Reading a nanobody interface on an archaeal Lrp/AsnC-family regulator

The target is an Lrp/AsnC family transcriptional regulator from Archaea, and the chain shown may be only one domain of it. Proteins of this family bind DNA and control transcription, often in response to amino acids.

Target sequence: MAQAYVLMNTKLGCEKDVENALKEIPEVKMTWLLYGVYDIIALVEARNEDILKNVIHEQIRKLEKVNTTITNLII

The binder is a nanobody, a single antibody domain that reaches its target mainly through three loops, CDR1, CDR2 and CDR3. Residues are numbered sequentially along each chain, not by an antibody scheme.

Starting binder sequence: EVQLVESGGGTVQPGGSLRLSCEVSGTDARILVRGWDRQAPGKQRELVATIFGNGSKYYADSVKGRFAISRDKDKNTVYLEMNNLKPEDTAVYYCDVLYIPRGGDDPRLSWGQGTQVTVSS

Here is the predicted structure of the unmutated complex.
């Protein structure tokens, strides 16, 4: 398994919409709405690093109301 | 800079229990996530348990129901209670934190030197 924490900012007022969209992605295991520089953190887990990176780049970053993401790979 | 010191490792028989502790110290930093990962000889490092700032907890399937993560906010300490230990739990266990350094820029994942856990008959 490969895991990462993904921090992101959303369009103003869209934090809950993005969190709901994240929860529809099977590889997204946990989400948390933050107060501060970042709006959301997600724990993302996939079978391997290639799948993990694909989910982050092709699904999470492509969510309409996500402005920026920063990924911290655990492994 | 955040500094992490793991302790509580040791050798136990199968079915035994251990409690790992991680003291987190350093300069001003906002810690978002605290966790434990492990690495067995010849294997990839794997996430064991994590606790988010809102109290949400995650466990790997291999330890679910046997391990419990917690924290003591007053002591800035993270714990891992390990019960019903098995030979496959033998590994070096690392405490890790995801934090935002003073200055508010990029988040950083840091871990300590690790503590050895050995489960043998």
């Amino acid at each position: 398994m490969a895991q990462a924490y993904v921090l992101m900012n959303t369009k103003l007022g869209c934090e809950k919409d993005v969190e709901n969209a994240l929860k529809e992605i099977p590889e997204v295991k946990m989400t948390w709405l933050l107060y501060g520089v970042y709006d959301i953190i997600a724990l993302v887990e996939a079978r391997n690093e290639d799948i993990l990176k694909n989910v982050i780049h092709e699904q999470i970053r492509k969510l309409e109301k996500v402005n920026t993401t920063i990924t911290n790979l655990i492994i | 800079e955040v500094q992490l010191v793991e302790s509580g490792g040791g050798t136990v028989q199968p079915g035994g229990s251990l409690r790992l502790s991680c003291e987190v110290s350093g300069t001003d930093a906002r810690i978002l996530v605290r966790g434990w990962d492990r690495q067995a000889p010849g294997k990839q490092r794997e996430l064991v348990a994590t606790i988010f700032g809102n109290g949400s907890k995650y466990y790997a399937d291999s330890v679910k129901g046997r391990f419990a993560i917690s924290r003591d906010k007053d002591k800035n300490t993270v714990y891992l209670e390990m019960n019903n230990l098995k030979p496959e739990d033998t590994a070096v266990y690392y405490c890790d934190v995801l934090y935002i350094p003073r200055g508010g820029d990029d988040p950083r994942l840091s871990w300590g030197q690790g503590t050895q856990v050995t489960v043998s008959s």

The site on the target is largely a strand surface. Tyr5, Leu7, Trp32, Ile41, Leu43 and Ile70 make it greasy and partly aromatic; Lys29, Glu45 and Asn72 add polar character, and a loop contributes Val37 and Tyr38. In the starting model, binder CDR2 residues Phe52 and Tyr58 cover Trp32, Met30 and Leu43, while CDR3 residues Leu98 and Pro107 lie against Tyr5, Leu7 and Tyr38. Binder Thr50 hydrogen-bonds to the target's Tyr5.

Structures and outcomes here are all computed: each verdict condenses a prediction model's view of the interface, and none is a laboratory measurement. Each variant is compared with the working design, the best so far, and replaces it only if predicted to be better.

The first variant is p.Val33Ser/p.Tyr58Phe. Its predicted effect on binding, judged against the working design, is neutral. Val33, in CDR1, touches the target's Tyr5, and Ser33 makes no lasting contact. In CDR2, Tyr58 meets Lys29 and Leu43 and hydrogen-bonds to Glu45; Phe58, lacking the hydroxyl, meets Ile70 instead. The whole binder adopts a different pose, so the contacts do not explain the tie residue by residue.

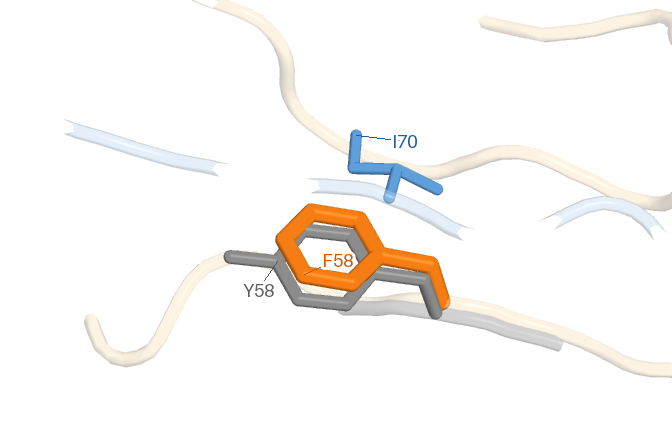
p.Tyr58Phe beside the target's Ile70, with the old side chain gray, the new one orange and the target blue; the old binder is laid onto the new pose. These views use one predicted model apiece and draw its polar contacts as dashes; the description keeps to bonds found in a majority of the models.

The next variant, p.Lys57Ala/p.Asp105Thr/p.Asp106Leu, is predicted to improve binding greatly, and it becomes the working design. In CDR3, Thr105 keeps the backbone hydrogen bond to the target's Tyr38 and adds contact with Val37. Ala57 and Leu106 only graze the target, as their predecessors did. Replacing charged side chains with uncharged ones plausibly suits this apolar surface, though the three changes are not separated.

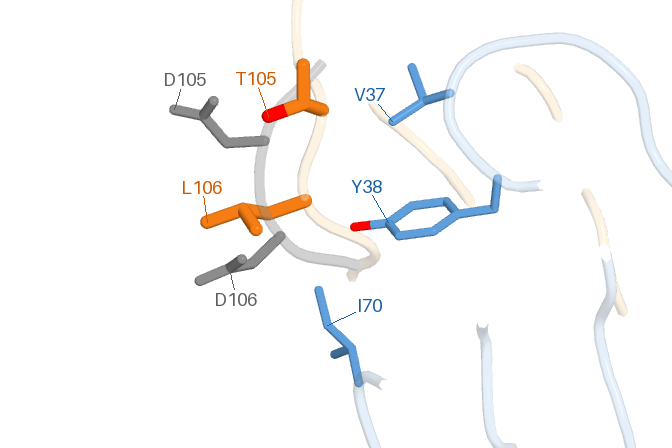
p.Asp105Thr and p.Asp106Leu near the target's Val37, Tyr38 and Ile70.

The model says that p.Phe52Asp/p.Asn54Gly/p.Tyr58Trp greatly weakens the interface with the target. Phe52 spans seven target residues, from Tyr5 and Met30 to Trp32 and Leu43, whereas Asp52 meets only Trp32. Gly54 loses Asn54's contact with Trp32, and Trp58 gives up Glu45. The small, charged aspartate probably cannot replace so much apolar contact in this setting.

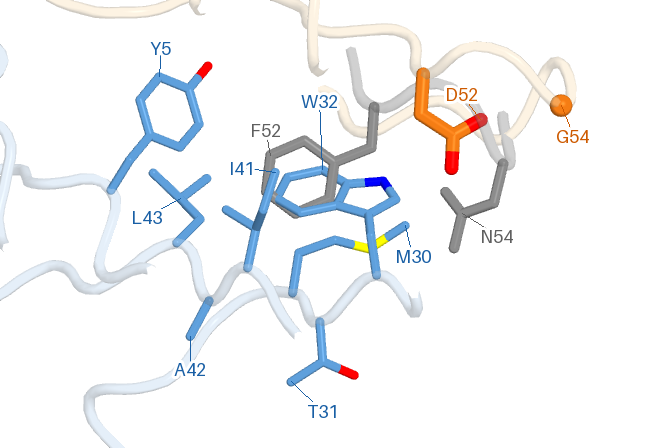
p.Phe52Asp and p.Asn54Gly near the target's Tyr5, Met30, Thr31, Trp32, Ile41, Ala42 and Leu43.

The variant p.Asn54Lys/p.Asp96Ser/p.Leu109Val is predicted to leave the binder's hold on the target, versus the working design, about as it was. Lys54 loses the contact with Trp32, Ser96 loses a faint touch on Tyr5, and Val109 still only skims the surface. Thr50 loses its hydrogen bond to Tyr5, but Val33 gains contact with Trp32 and Ser56 a hydrogen bond to it. Gains and losses may simply offset.

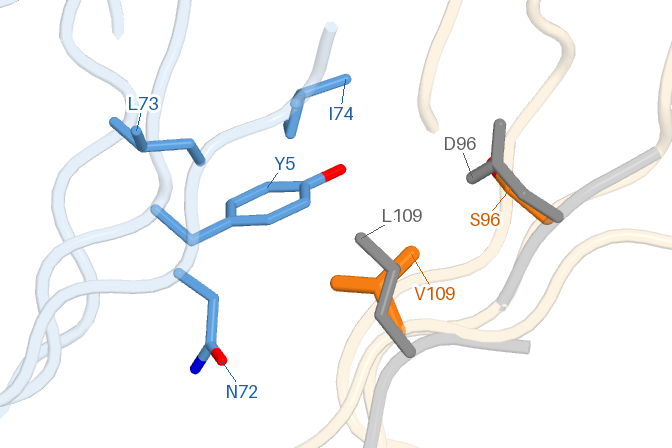
p.Leu109Val and p.Asp96Ser near the target's Tyr5, Asn72, Leu73 and Ile74.

The predicted effect of p.Arg30Asn/p.Phe52Asp/p.Asn54Gly on binding, judged against the working design, is a large reduction. In CDR1, the Arg30 side chain hydrogen-bonds to the backbone of the target's Tyr35; Asn30 makes no steady contact. Asp52 gains a hydrogen bond to Trp32 but gives up Phe52's other partners, and the bonds from Thr50 to Tyr5 and from Tyr58 to Glu45 also vanish. One new polar contact probably does not repay these losses.

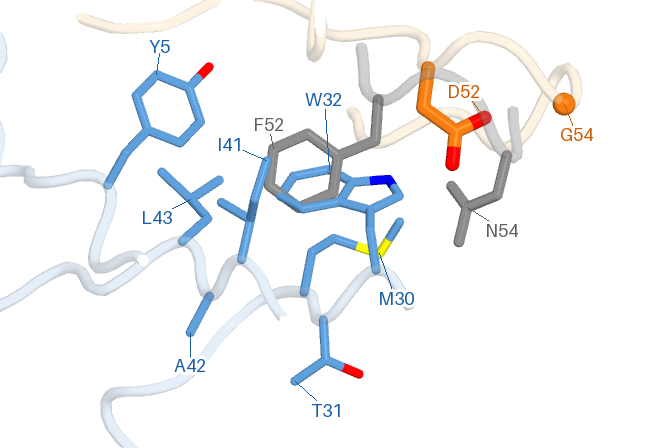
p.Phe52Asp and p.Asn54Gly near the target's Tyr5, Met30, Thr31, Trp32, Ile41, Ala42 and Leu43, from the variant that also carries p.Arg30Asn.

The variant p.Thr50Trp/p.Gly104Val/p.Thr105Met is predicted to weaken binding greatly. The model finds no dependable placement for it, so there are no new contacts to compare. What is at stake is Thr50's hydrogen bond to Tyr5 and Thr105's contacts with Val37 and Tyr38. Tryptophan is far bulkier than threonine and may not fit at position 50, but the three changes cannot be told apart.

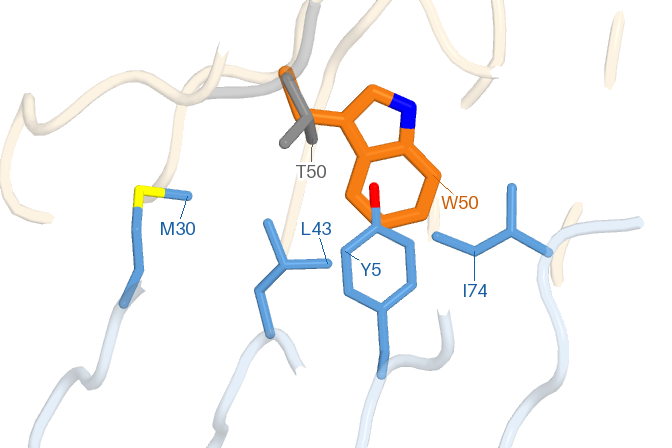
p.Thr50Trp near the target's Tyr5, Met30, Leu43 and Ile74, with the variant laid onto the earlier design's pose.

The model says that p.Asn54Gly/p.Tyr58Leu/p.Asp96Asn weakens the interface with the target. Leu58 still reaches Lys29, Met30 and Leu43 but loses Glu45 and the hydrogen bond to it. Gly54 barely meets Trp32, while Asn96 grazes Tyr5 just as Asp96 does. Leucine has neither the ring nor the hydroxyl of tyrosine, which may contribute to the loss.

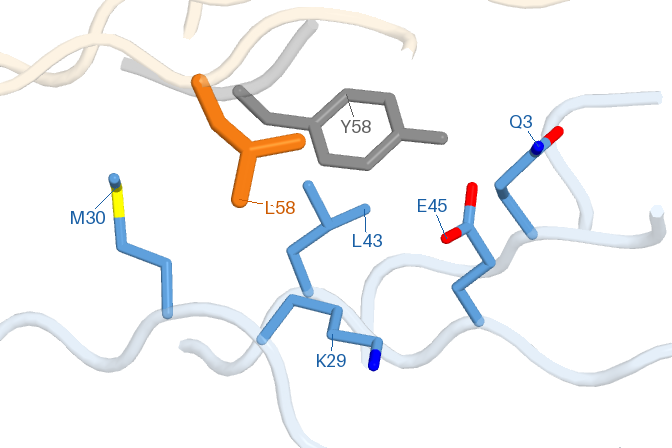
p.Tyr58Leu near the target's Gln3, Lys29, Met30, Leu43 and Glu45.

The variant p.Leu32Tyr/p.Gly53Tyr/p.Gly104Arg is predicted to leave the binder's hold on the target, versus the working design, looser. In CDR1, Tyr32 exchanges Trp32 of the target for Leu34. Tyr53 adds only light touches on Leu33, Leu34 and Tyr35, and Arg104 settles on nothing. Meanwhile Phe52 loses Tyr5, Thr31 and Leu43, perhaps because the bulkier neighbors crowd it.

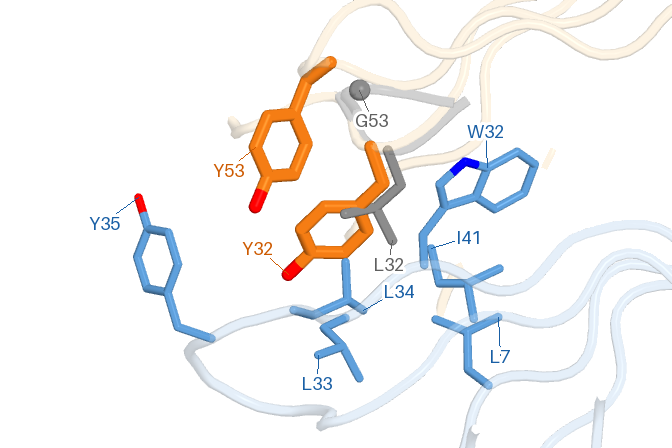
p.Leu32Tyr and p.Gly53Tyr near the target's Leu7, Trp32, Leu33, Leu34, Tyr35 and Ile41.

The predicted effect of p.Leu98Ser/p.Pro107Tyr on binding, judged against the working design, is a large reduction. Both residues belong to CDR3: Leu98 covers Tyr5 and Asn72, and Pro107 covers Leu7, Tyr38, Ile70 and Asn72. The variant yields no trustworthy pose. Small, polar serine is likely a poor stand-in for leucine on this greasy patch, but the share of each change is unknown.

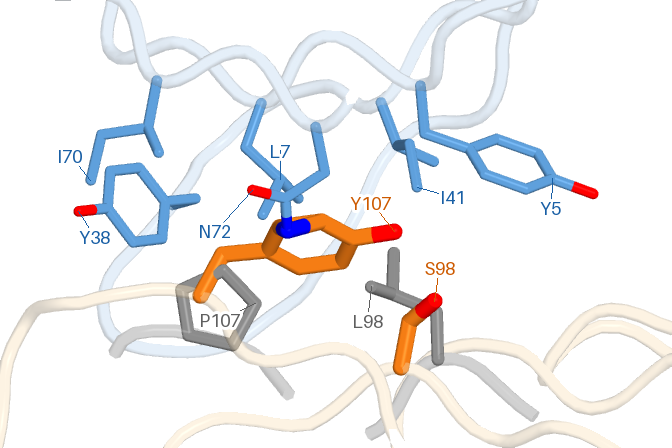
p.Pro107Tyr and p.Leu98Ser near the target's Tyr5, Leu7, Tyr38, Ile41, Ile70 and Asn72.

The variant p.Thr50Ser/p.Phe52His is predicted to weaken binding greatly. Ser50 keeps the hydrogen bond to Tyr5, so losing that bond cannot be the cause. His52 touches only Trp32 and Leu34, and Asn54 lets go of Trp32. Two new hydrogen bonds, from the Leu47 backbone to Gln3 and from Ser56 to Trp32, apparently do not make up for the apolar contact lost at position 52.

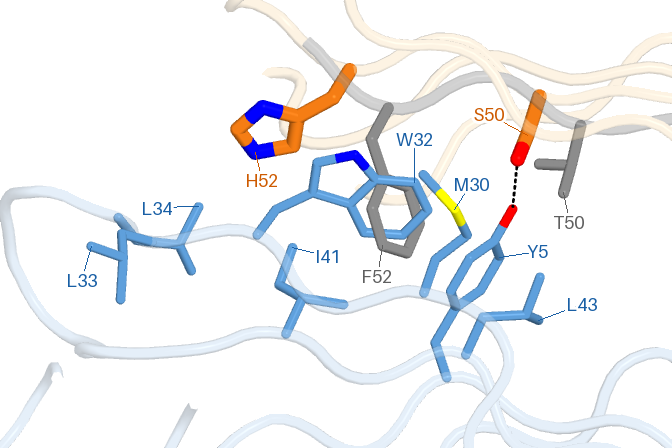
p.Phe52His and p.Thr50Ser near the target's Tyr5, Met30, Trp32, Leu33, Leu34, Ile41 and Leu43.

The model says that p.Arg30His/p.Phe52Ser/p.Tyr58Phe greatly weakens the interface with the target. His30 loses the bond to Tyr35's backbone, Ser52 keeps only Trp32, with a hydrogen bond, and Phe58 loses Glu45. Thr50's bond to Tyr5 goes as well. Serine is probably too small to cover what phenylalanine covers, though the changes at 30 and 58 may share the blame.

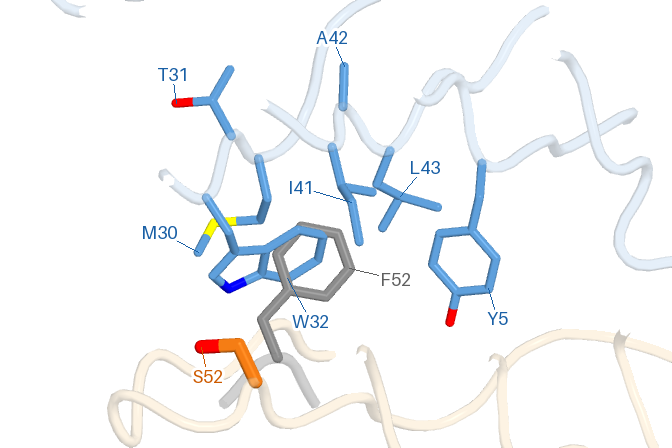
p.Phe52Ser near the target's Tyr5, Met30, Thr31, Trp32, Ile41, Ala42 and Leu43.

The variant p.Val33Leu/p.Tyr58Trp/p.Gly104Ser is predicted to leave the binder's hold on the target, versus the working design, tighter, and it becomes the working design. Leu33 keeps Tyr5 and adds Trp32 and Ile41. Trp58 loses the hydrogen bond to Glu45 but still touches it, along with Lys29, Met30 and Leu43. Phe52 now meets only Trp32 and Leu34. The larger apolar side chains at 33 and 58 plausibly compensate.

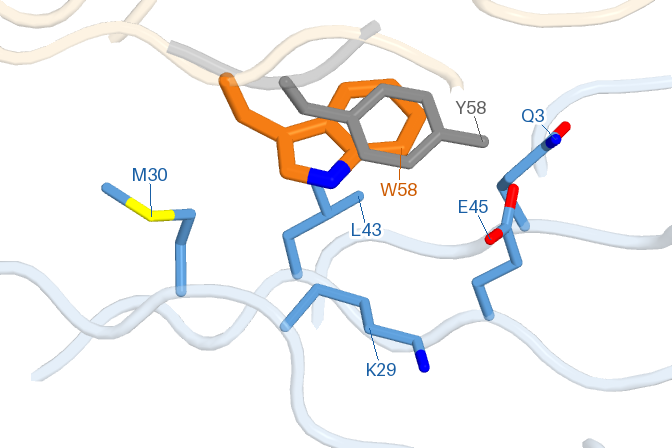
p.Tyr58Trp near the target's Gln3, Lys29, Met30, Leu43 and Glu45.

The predicted effect of p.Trp58Tyr/p.Leu109Phe on binding, judged against the working design, is a large reduction. Tyr58 retains Met30 and Leu43 but loses Lys29 and Glu45. Phe109 stays on Tyr5 and trades Asn72 for Ile74, while framework Leu47 loses Gln3 and Tyr5. Tyrosine's smaller ring system may cover too little, but Phe109 could equally be responsible.

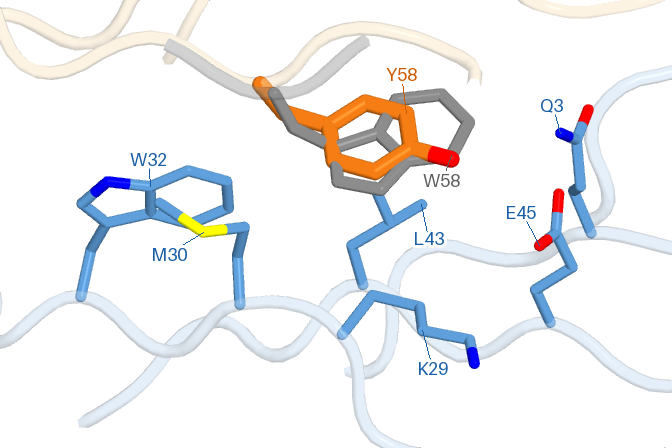
p.Trp58Tyr near the target's Gln3, Lys29, Met30, Trp32, Leu43 and Glu45.

The variant p.Leu33Phe/p.Phe52Met/p.Trp58Asp is predicted to weaken binding greatly. No reliable pose emerges, so only the old contacts can be discussed: Leu33 on Tyr5, Trp32 and Ile41, Phe52 on Trp32 and Leu34, and Trp58 across four residues. Small, charged aspartate is likely a poor replacement for tryptophan here, although the other two changes are not cleared.

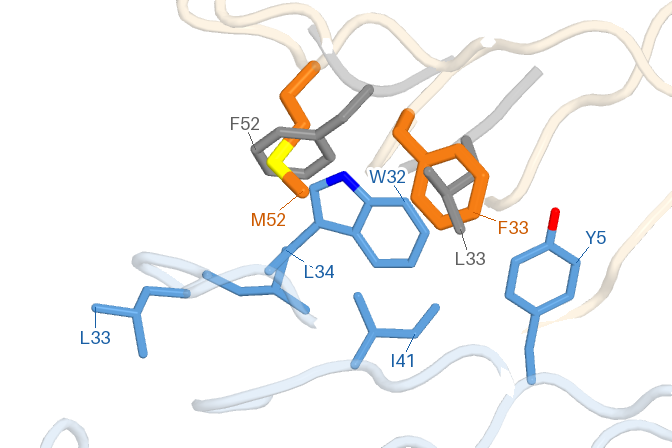
p.Leu33Phe and p.Phe52Met near the target's Tyr5, Trp32, Leu33, Leu34 and Ile41.

The model says that p.Phe52Asp/p.Asp96Glu strengthens the interface with the target, and the variant becomes the working design. Asp52 keeps Trp32 and loses only Leu34, since Phe52 no longer has its earlier wide reach. Glu96 now contacts Tyr5 and hydrogen-bonds to it, where Asp96 merely brushed it; the longer side chain probably helps. Trp58 also gains Trp32. The two changes are not separated.

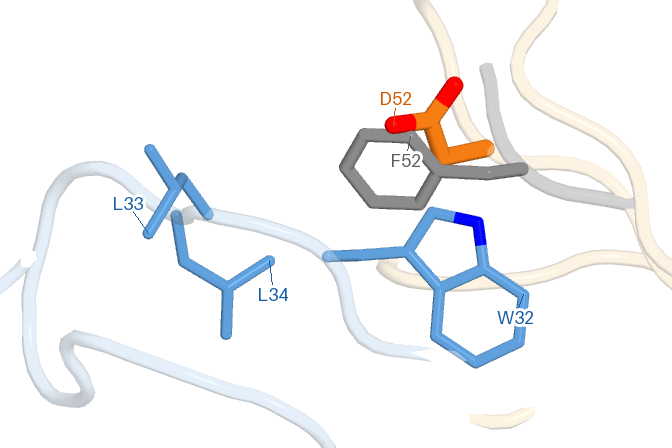
p.Phe52Asp near the target's Trp32, Leu33 and Leu34.

The variant p.Thr50Val/p.Asp52Ile is predicted to leave the binder's hold on the target, versus the working design, looser. Val50 stays against Trp32 but loses the hydrogen bond to Tyr5, having no hydroxyl. Ile52 still touches Trp32. Elsewhere, Leu33 loses Trp32 and Trp58 loses Lys29. The missing bond may matter, but the change at 52 is confounded with it.

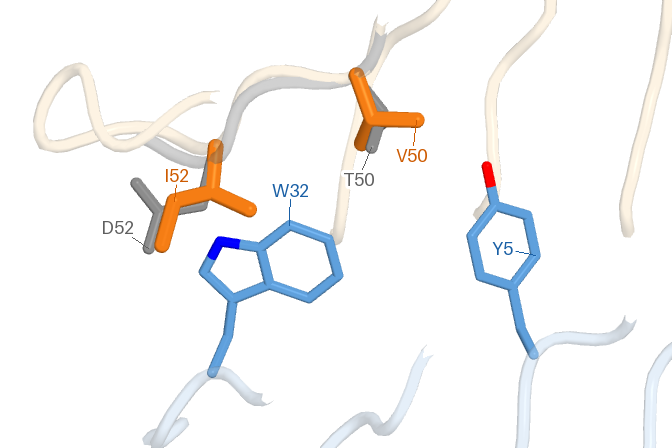
p.Thr50Val and p.Asp52Ile near the target's Tyr5 and Trp32.

The predicted effect of p.Leu98Arg/p.Pro107Leu on binding, judged against the working design, is a large reduction. Leu98 now lies on Tyr5, Leu7 and Ile41, and Pro107 on Leu7, Tyr38 and Ile70. The model cannot place the variant with confidence. A charged arginine is likely unwelcome among such apolar neighbors; the effect of Leu107 alone remains open.

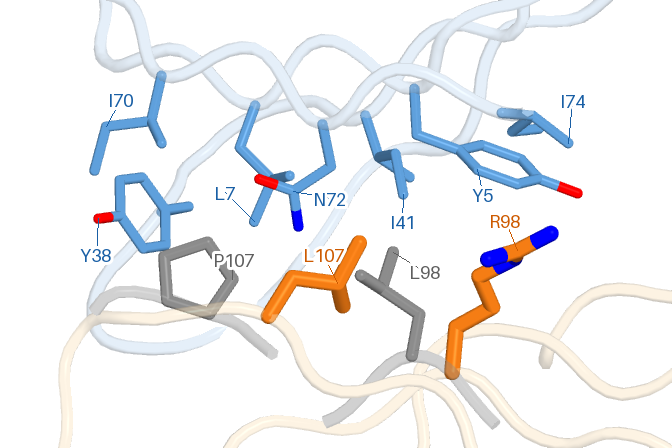
p.Pro107Leu and p.Leu98Arg near the target's Tyr5, Leu7, Tyr38, Ile41, Ile70, Asn72 and Ile74.

The variant p.Leu33Met/p.Thr50Met/p.Trp58Phe is predicted to weaken binding greatly. Met33 loses Tyr5, Met50 touches Tyr5 but cannot keep the hydrogen bond, and Phe58 loses Lys29. Leu47 and Glu96 also lose contact with Tyr5. Support around Tyr5 thins from several sides, which plausibly underlies the drop, without singling out one change.

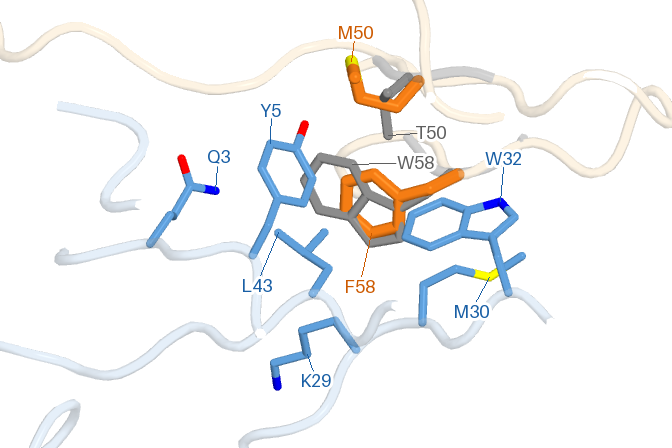
p.Trp58Phe and p.Thr50Met near the target's Gln3, Tyr5, Lys29, Met30, Trp32 and Leu43.

The model says that p.Ala57Leu/p.Trp58Ile/p.Thr105Gly greatly weakens the interface with the target. Ile58 keeps Met30 and Trp32 but loses Lys29 and Leu43. Gly105 retains the backbone hydrogen bond to Tyr38 yet loses Val37, as expected without a side chain. Leu57 finds no steady partner, and Thr50's bond to Tyr5 disappears. Isoleucine is probably too small to replace tryptophan.

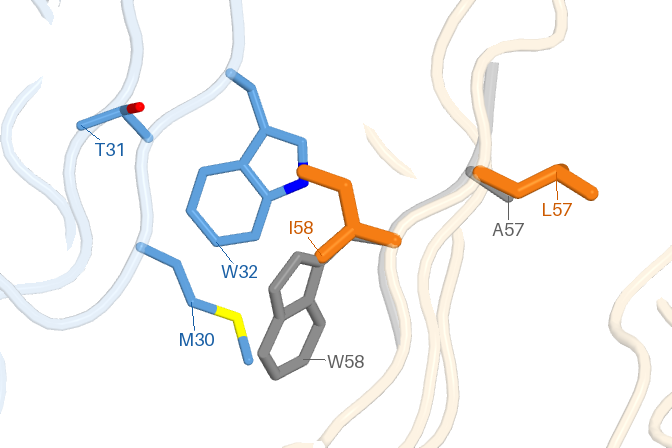
p.Trp58Ile and p.Ala57Leu near the target's Met30, Thr31 and Trp32, with the old binder laid onto the new pose.

The best design overall is therefore the one that gained p.Phe52Asp/p.Asp96Glu. Relative to the start it also carries p.Val33Leu, p.Lys57Ala, p.Tyr58Trp, p.Gly104Ser, p.Asp105Thr and p.Asp106Leu, and it is predicted to bind far better.

Final binder sequence: EVQLVESGGGTVQPGGSLRLSCEVSGTDARILLRGWDRQAPGKQRELVATIDGNGSAWYADSVKGRFAISRDKDKNTVYLEMNNLKPEDTAVYYCEVLYIPRGSTLPRLSWGQGTQVTVSS

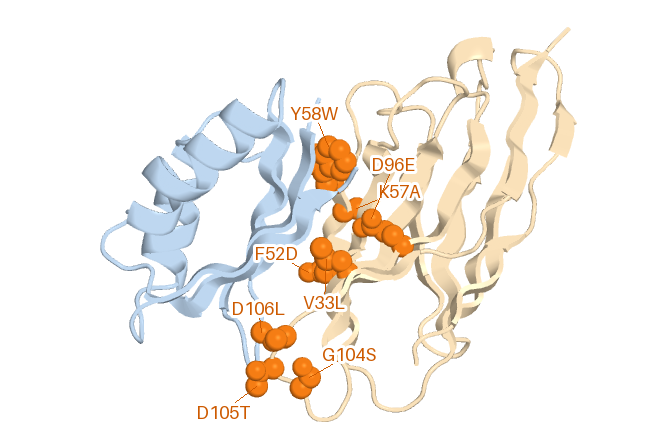
The whole final complex, with the target pale blue, the binder pale orange and the side chains that differ from the start shown as orange spheres.

What the predictions favor is a binder that covers the greasy strands broadly and satisfies Tyr5 with hydrogen bonds. Position 58 appears to want a large aromatic, with tryptophan the best supported; every replacement of Trp58 comes with a large predicted loss, always alongside other changes. Position 33 favors leucine, positions 98 and 107 are best left as leucine and proline, and position 105 suits threonine, whose side chain meets Val37 while its backbone bonds to Tyr38. Threonine at 50 and glutamate at 96 both bond to Tyr5, though a variant without the Thr50 bond once held even.

Position 52 depends on its surroundings: aspartate accompanies large losses while Phe52 spans the strands, yet is accepted once Leu33 and Trp58 are in place. The predictions advise against charge at 98, bulk at 50 and small or charged side chains at 58. Because the changes always come in groups, these remain leanings to test one at a time.